# Fitting a minibinder to the GIY-YIG domain of UvrC

How does a small protein cover a surface that is both greasy and charged? The target here, the GIY-YIG domain of UvrABC system protein C from Porphyromonas gingivalis, presents tyrosines and aliphatic side chains among lysines and arginines. A binder has to bury the nonpolar parts without stranding polar groups that are otherwise satisfied by water.

Target sequence: EKPGCYQYFDEDGKVIYVGKAKNLRRRVSSYFYKEHADRKTRILVRQIRSIKYIVVDSEGDALLLENSLIKEYQPRYNV

Starting 72-residue minibinder: SNEKEIRGIYGMILSILDGAISEFLSLRKEGVSPEEAAERFVKREKERGLVISEELREFILNILKQVEEQLQ

This is the structural model for those sequences.
């Protein structure tokens, strides 16, 4: 499979996140935030309606596309 | 503030999804289905200490199915 990047869309067709596949390397759980994580999962599940996967020719192109889409759409869930 | 904390938690969840997609794309080359890939990812990450609720597990599966649909 060629590298790519993807977008999540809400029910109105708004881009709410742009991402790329990457290995999960950090432990992401925290005891103090467990209840909040469950609640945030429910919110994301309801907001993400569809995904679009965009194939590109190289990992470098995927990174450039990701950056360009983030700048263009300023997605709510990208930092 | 609470807003920074909330955005951090969303980032964690989205990183989990990024990782699940990464694993599925690799396993897909070997003919592994979205269902099996999600199961393997969730099992492994739970063994590593990640807290994954049933809702998140189902969401991971849903996302992998959508990725598969777009790559067929």
């Amino acid at each position: 499979e060629k590298p790519g990047c993807y977008q999540y869309f809400d029910e109105d067709g708004k881009v709410i996140y742009v991402g790329k596949a990457k290995n999960l390397r950090r432990r992401v759980s925290s005891y103090f935030y467990k209840e909040h994580a469950d609640r945030k999962t429910r919110i994301l599940v309801r907001q993400i309606r569809s995904i679009k996967y965009i194939v590109v020719d190289s990992e470098g192109d995927a990174l450039l596309l990701e950056n360009s889409l983030i700048k263009e759409y300023q997605p709510r869930y990208n930092v | 503030s609470n807003e920074k904390e909330i955005r951090g938690i969303y980032g964690m969840i989205l990183s989990i999804l990024d990782g699940a997609i990464s694993e599925f794309l690799s396993l897909r080359k070997e003919g592994v289905s979205p269902e099996e890939a999600a199961e393997r990812f969730v099992k492994r990450e739970k063994e590593r200490g990640l807290v994954i609720s049933e809702e998140l597990r189902e969401f991971i599966l849903n996302i992998l199915k959508q990725v598969e649909e777009q790559l067929q």

All structures and binding effects described here come from computation, not from experiment. Each mutant is made from, and compared with, the best design so far, called the incumbent.

## R7Q + D18V

What's the likely effect of R7Q + D18V?

Prediction: A large loss in binding.

In the starting binder, loop residue R7 hydrogen-bonds to the backbone of target R76, and D18 in helix 1 to target Y6 and Y17. Valine cannot make such side-chain bonds, and glutamine has less reach than arginine. The mutant has no reliable modelled placement, and neither substitution can be blamed alone.

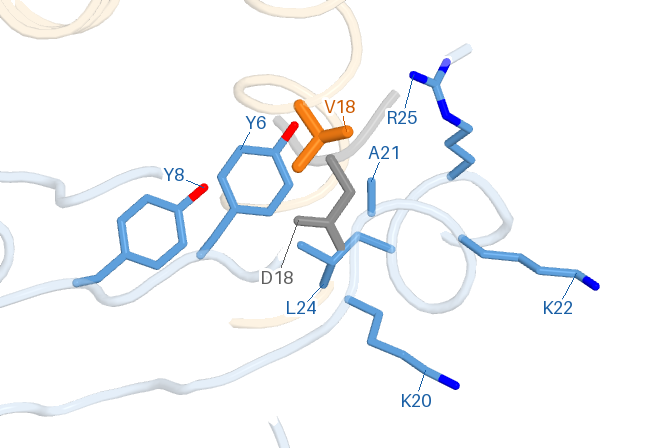
D18V near target Y6, Y8 and K22, with the old side chain gray, the new one orange and target residues blue. Each close-up shows one of several predicted models, with close polar atoms joined by dashes; the text counts only contacts that most of the models share.

## L14Q

How would L14Q change the interaction with the target?

Prediction: It would weaken it.

Binder L14, in helix 1, nestles against target Y8, Y17, L44 and Y77. Glutamine's contacts are uncertain, but a polar amide probably suits this aromatic, greasy patch poorly.

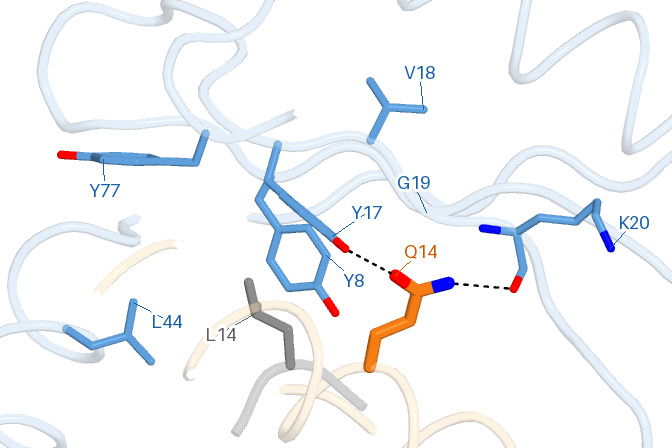
L14Q among target Y8, Y17, L44 and Y77.

## V51A

Is the V51A mutant going to bind the target worse?

Prediction: Yes, worse.

Binder V51 lies in a loop and has no persistent target contact in the starting design. The mutant cannot be placed with confidence, so contacts leave the loss unexplained.

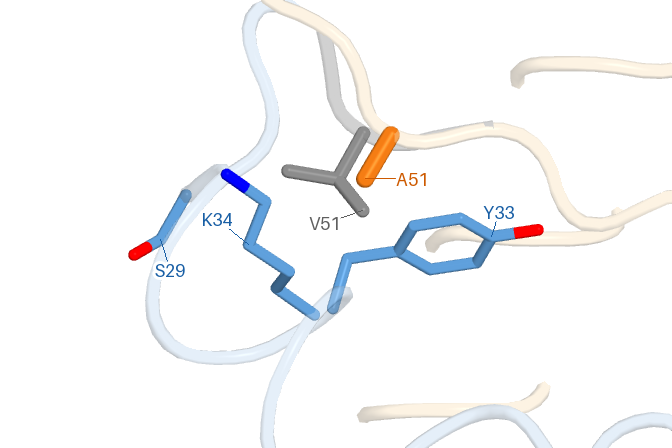
V51A near target S29, Y33 and K34.

## Y10L

If you tried Y10L in the binder, what outcome would you anticipate?

Prediction: A decline in binding.

Binder Y10, in helix 1, rests against target K40, I43, L44 and Y77. Leucine offers neither its reach nor its polar tip, which may matter beside a lysine, though the mutant's position is too uncertain to tell.

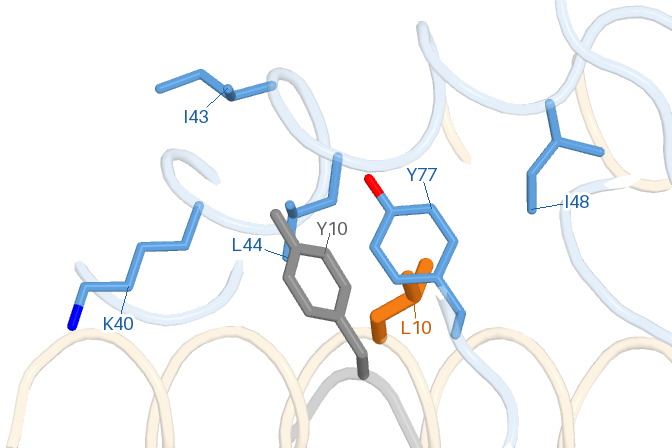
Y10L beside target K40, I43, L44 and Y77.

## Q66N

True or false: Q66N would boost the binder's affinity for the target.

Prediction: False; affinity drops sharply.

From helix 3, binder Q66 touches target I51 and hydrogen-bonds to its backbone. Asparagine keeps the amide but is one carbon shorter, so it may fall short of that strand. No dependable model of the complex confirms this.

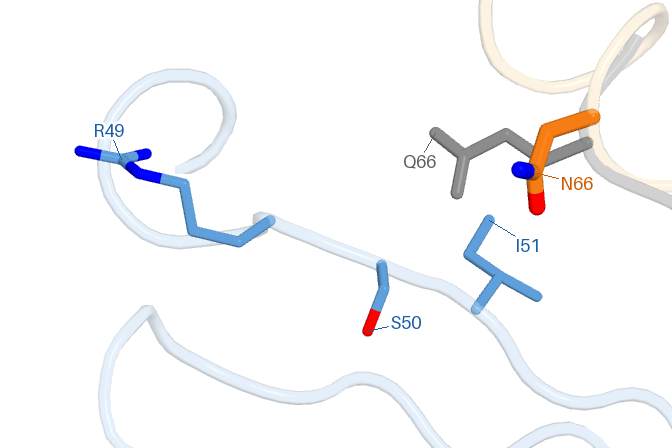
Q66N beside target R49, S50 and I51.

## L14I

What's the likely effect of L14I?

Prediction: A loss in binding.

Isoleucine is as greasy as leucine but branches closer to the backbone. Its contacts are unresolved. Since glutamine also falls short, the patch formed by target Y8, Y17, L44 and Y77 seems to need leucine's shape as well as its hydrophobicity.

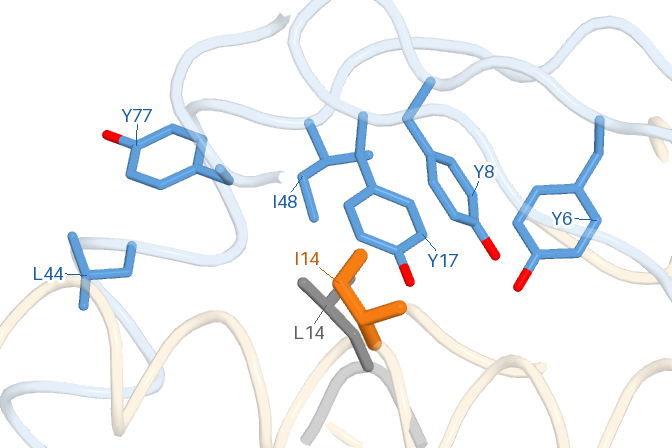
L14I among target Y8, Y17, L44 and Y77.

## Y10I

How would Y10I change the interaction with the target?

Prediction: It would weaken it.

As with leucine here, no trustworthy arrangement emerges. A purely aliphatic side chain appears to be a poor replacement for tyrosine between target K40 and Y77. The starting design remains the incumbent.

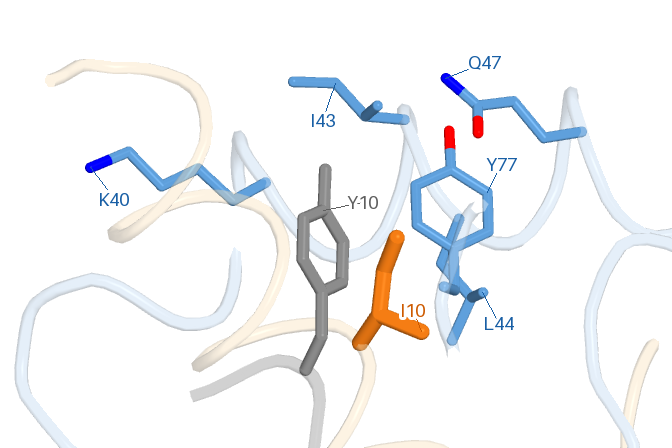
Y10I beside target K40, I43, L44 and Y77.

## Y10E + M12I

Is the Y10E + M12I mutant going to bind the target worse?

Prediction: No, better.

Binder E10 gives up tyrosine's contacts with target I43 and L44, keeps those with K40 and Y77, and forms a salt bridge with K40. Nearby in helix 1, I12 meets target Y31, whereas methionine met V28. Binder I16 gains target L24, while binder L50 and I63 lose target V28 and Y8, respectively.

The charge pair is a plausible benefit, but this mutant cannot divide the credit. Both substitutions are carried forward.

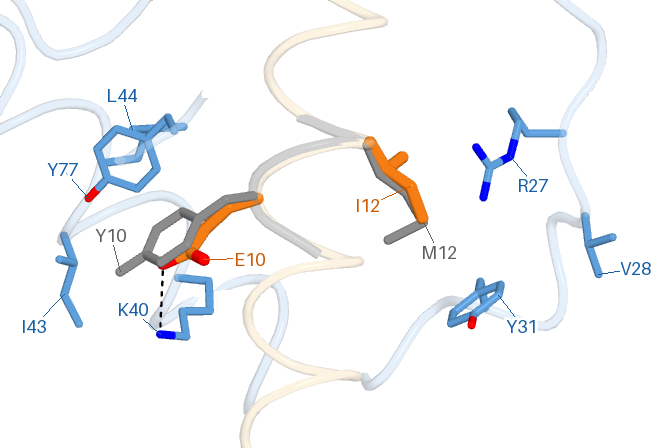
Y10E + M12I with target V28, Y31, K40 and Y77.

## S22A

If you tried S22A, what outcome would you anticipate?

Prediction: An improvement in binding.

Binder S22, in helix 1, lies against target A21 and K22 and hydrogen-bonds to N23. Alanine keeps the packing and loses the bond. Its greater helix propensity and easier burial may outweigh that loss. S22A joins the incumbent.

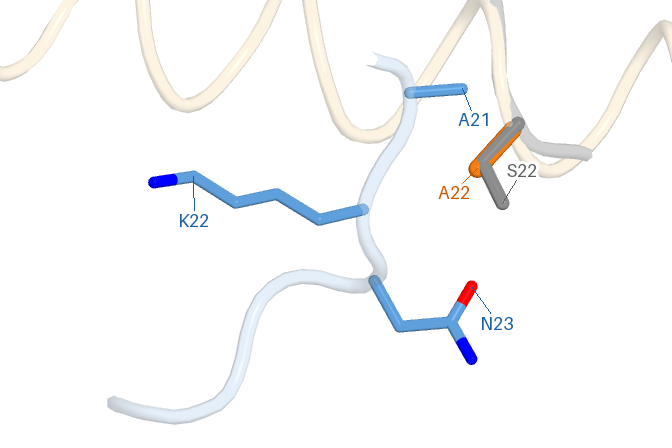
S22A against target A21, K22 and N23.

## G19K

True or false: G19K would boost affinity for the target.

Prediction: False; affinity goes down steeply.

Binder G19 in helix 1 shares a backbone-to-backbone hydrogen bond with target K22. Lysine loses that bond and leans on target L24, which binder S15 now touches and binder E45 no longer does. Having no side chain probably lets glycine bring the backbones close enough to bond.

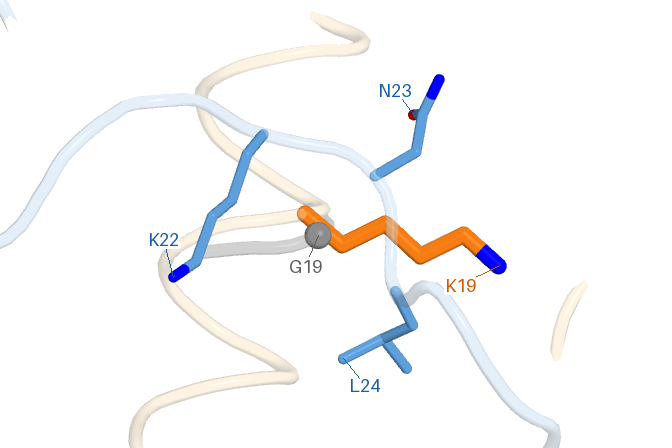
G19K beside target K22, N23 and L24.

## E10L

What's the likely effect of E10L?

Prediction: A large loss in binding.

Leucine keeps glutamate's contact with target Y77 but loses both the packing and the salt bridge with K40. Neighbors rearrange too: binder I6 and I9 gain target L44, while binder L14 loses L44 and Y77. This single substitution supports the idea that a partner for target K40 matters more here than added hydrophobicity.

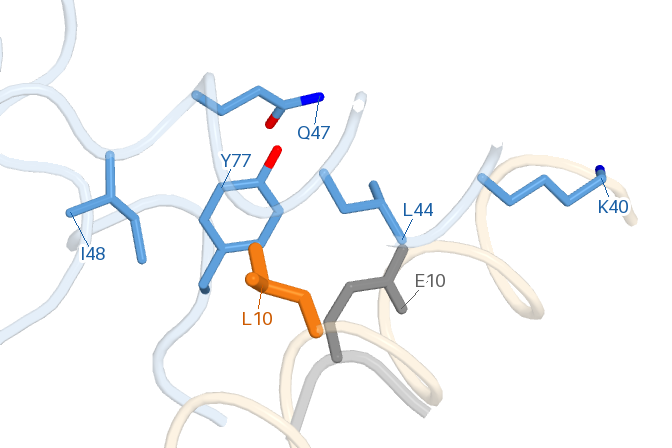
E10L near target K40, L44 and Y77.

## A22I

How would A22I change the interaction with the target?

Prediction: It would weaken it greatly.

Isoleucine adds target N23 to alanine's contacts with A21 and K22. However, binder G19 loses its backbone bond to target K22, and binder R28 its salt bridge with target E1. The extra bulk probably wedges helix 1 away from a loop that accommodates serine or alanine.

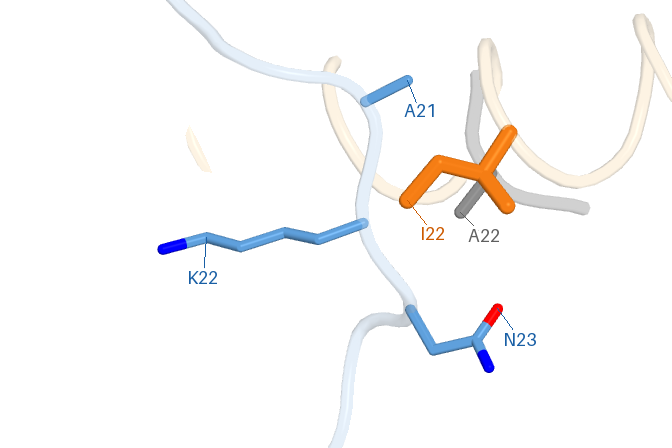
A22I against target A21, K22 and N23.

## G49Q

Is the G49Q mutant going to bind the target worse?

Prediction: Yes, much worse.

Neither residue makes a lasting target contact from this binder loop. Elsewhere some packing is gained, but binder I13, R28 and E45 lose target K40, E1 and L24, respectively. The effect looks indirect: the loop may need a backbone conformation that glycine adopts more easily.

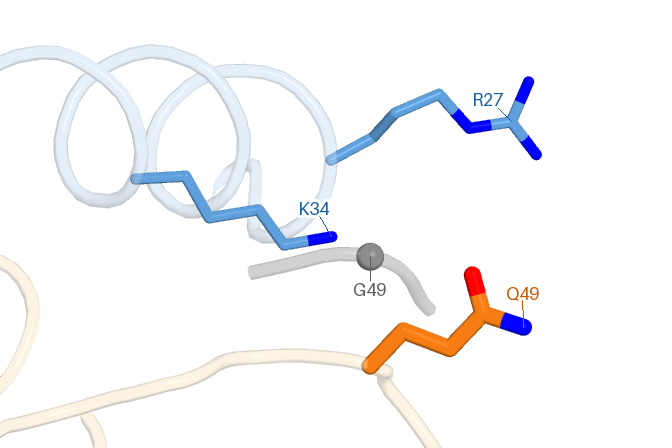
G49Q near target R27 and K34.

## F59T

If you tried F59T, what outcome would you anticipate?

Prediction: An improvement in binding.

Binder F59 in helix 3 covers target V45 and I48, while threonine touches only V45. Binder E10 gains target L44 and binder E55 gains target V45. Binder E10 and I13 stop packing against target K40, although the salt bridge survives, and binder R48 approaches the like-charged target R26.

These mixed changes do not clearly explain the gain; perhaps a smaller side chain lets the helices settle better. F59T is carried forward.

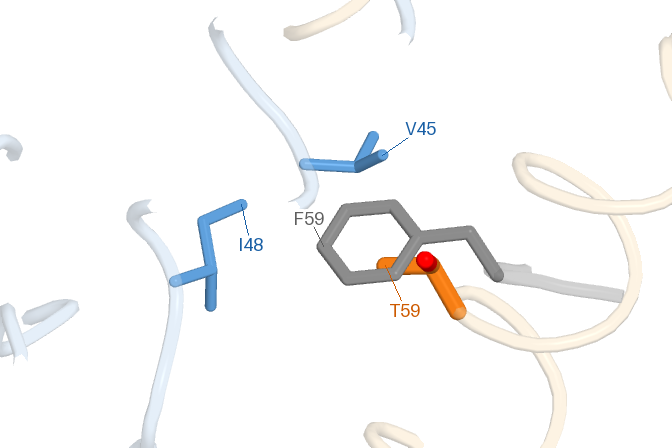
F59T beside target V45 and I48.

## E10Q + E55D

True or false: E10Q + E55D would boost affinity for the target.

Prediction: False; affinity goes down.

Binder Q10 still touches target L44 and Y77 but cannot form glutamate's salt bridge with K40. In helix 3, D55 keeps the salt bridge to target R46 but loses the longer glutamate's packing against R42, V45 and R46. Binder D18 also loses its hydrogen bond to target Y17. Either substitution, or both, could be responsible.

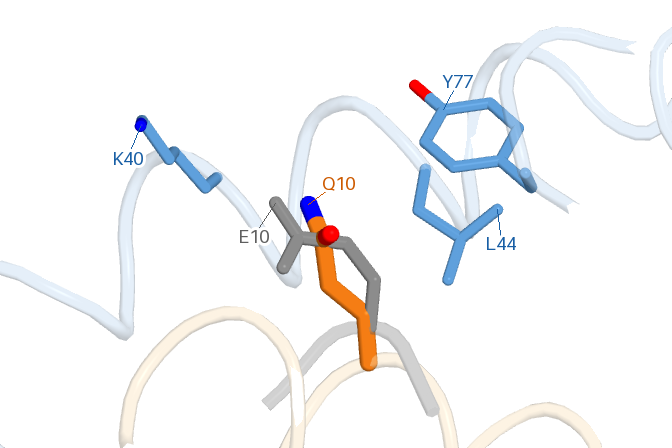
E10Q near target K40, L44 and Y77.

## E3Y + V51P

What's the likely effect of E3Y + V51P?

Prediction: No real change in binding.

Near the binder's N-terminus, E3 has no regular target partner, and tyrosine only grazes target N78 and V79. Binder V51 touches target F32 in the incumbent, and proline preserves that nonpolar contact. Little changes at either site, and the incumbent stays.

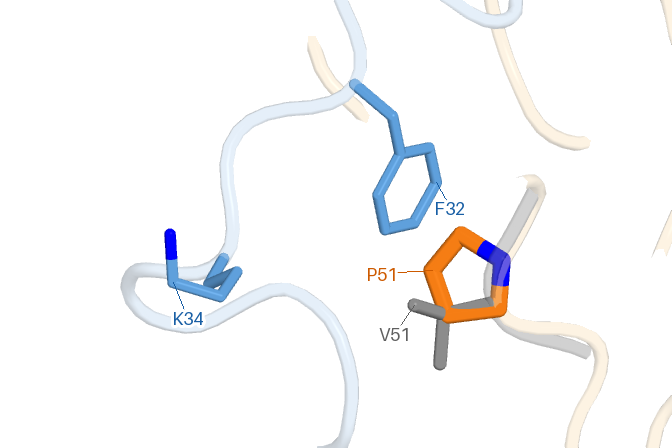
V51P near target F32 and K34.

## E45M

How would E45M change the interaction with the target?

Prediction: It likely wouldn't change it.

From binder helix 2, both glutamate and methionine lie against target L24. The contact probably relies on the carbon chain they share, with the charge mattering little. E45 is retained.

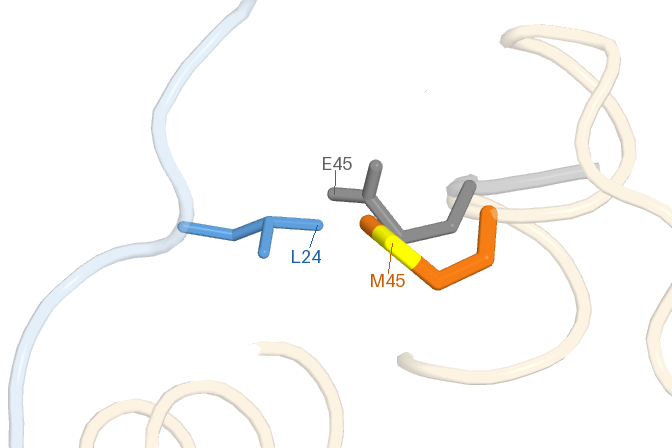
E45M against target L24.

## L71E

Is the L71E mutant going to bind the target worse?

Prediction: Yes, much worse.

Binder L71, at the end of helix 3, sits against target Y53. Glutamate makes no stable target contact, probably because its charge favors water over an aromatic face. Binder R28 also loses its salt bridge with target E1. The incumbent keeps leucine.

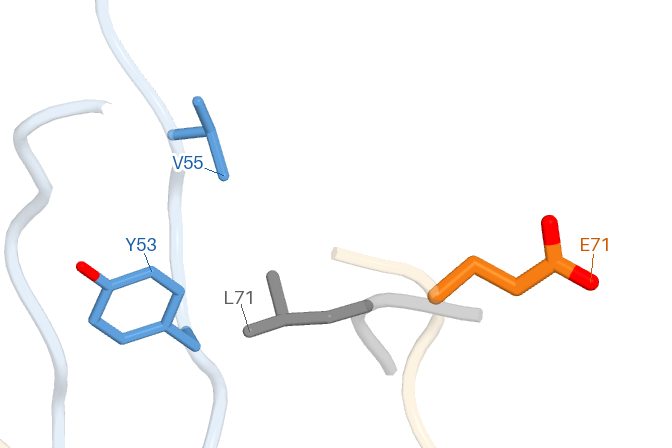
L71E near target Y53 and V55.

## The best design

The best design carries Y10E + M12I + S22A + F59T. It is predicted to bind far better than the starting design, with a confidently modelled interface.

Final sequence: SNEKEIRGIEGIILSILDGAIAEFLSLRKEGVSPEEAAERFVKREKERGLVISEELRETILNILKQVEEQLQ

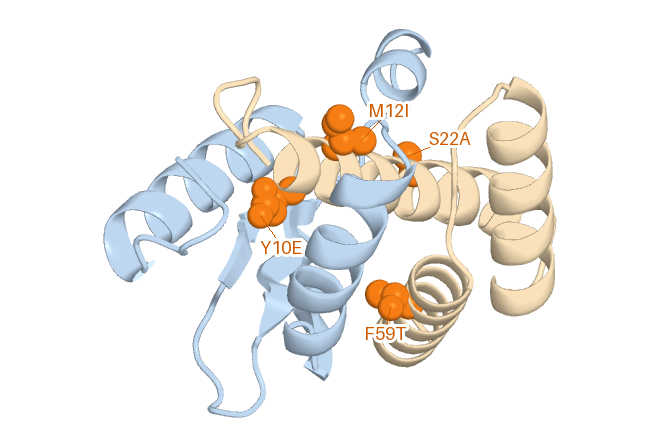
The final complex, with the target pale blue, the binder pale orange and side chains that differ from the start as orange spheres.

## What this target wants

Along binder helix 1, the predictions favor glutamate at position 10 to pair with target K40, and leucine at 14 to fit among target Y8, Y17, L44 and Y77. Beside the target's K22 loop they favor small residues: glycine at 19 and alanine at 22. Binder D18 hydrogen-bonds to target Y6 and Y17 and I12 meets Y31 and F32, though neither position is tested alone.

Along helix 3, they favor threonine over phenylalanine at 59, glutamine at 66 to reach the backbone of target I51, and leucine at 71 against target Y53. Binder E55 supplies both packing and a salt bridge at target R46.

The predictions argue against aliphatic residues at 10, bulk at 19 or 22, a shorter amide at 66, glutamine or isoleucine at 14, and a negative charge at 71. They also favor keeping the binder's loop glycine at 49 and avoiding alanine at 51, since a residue can matter even without touching the target.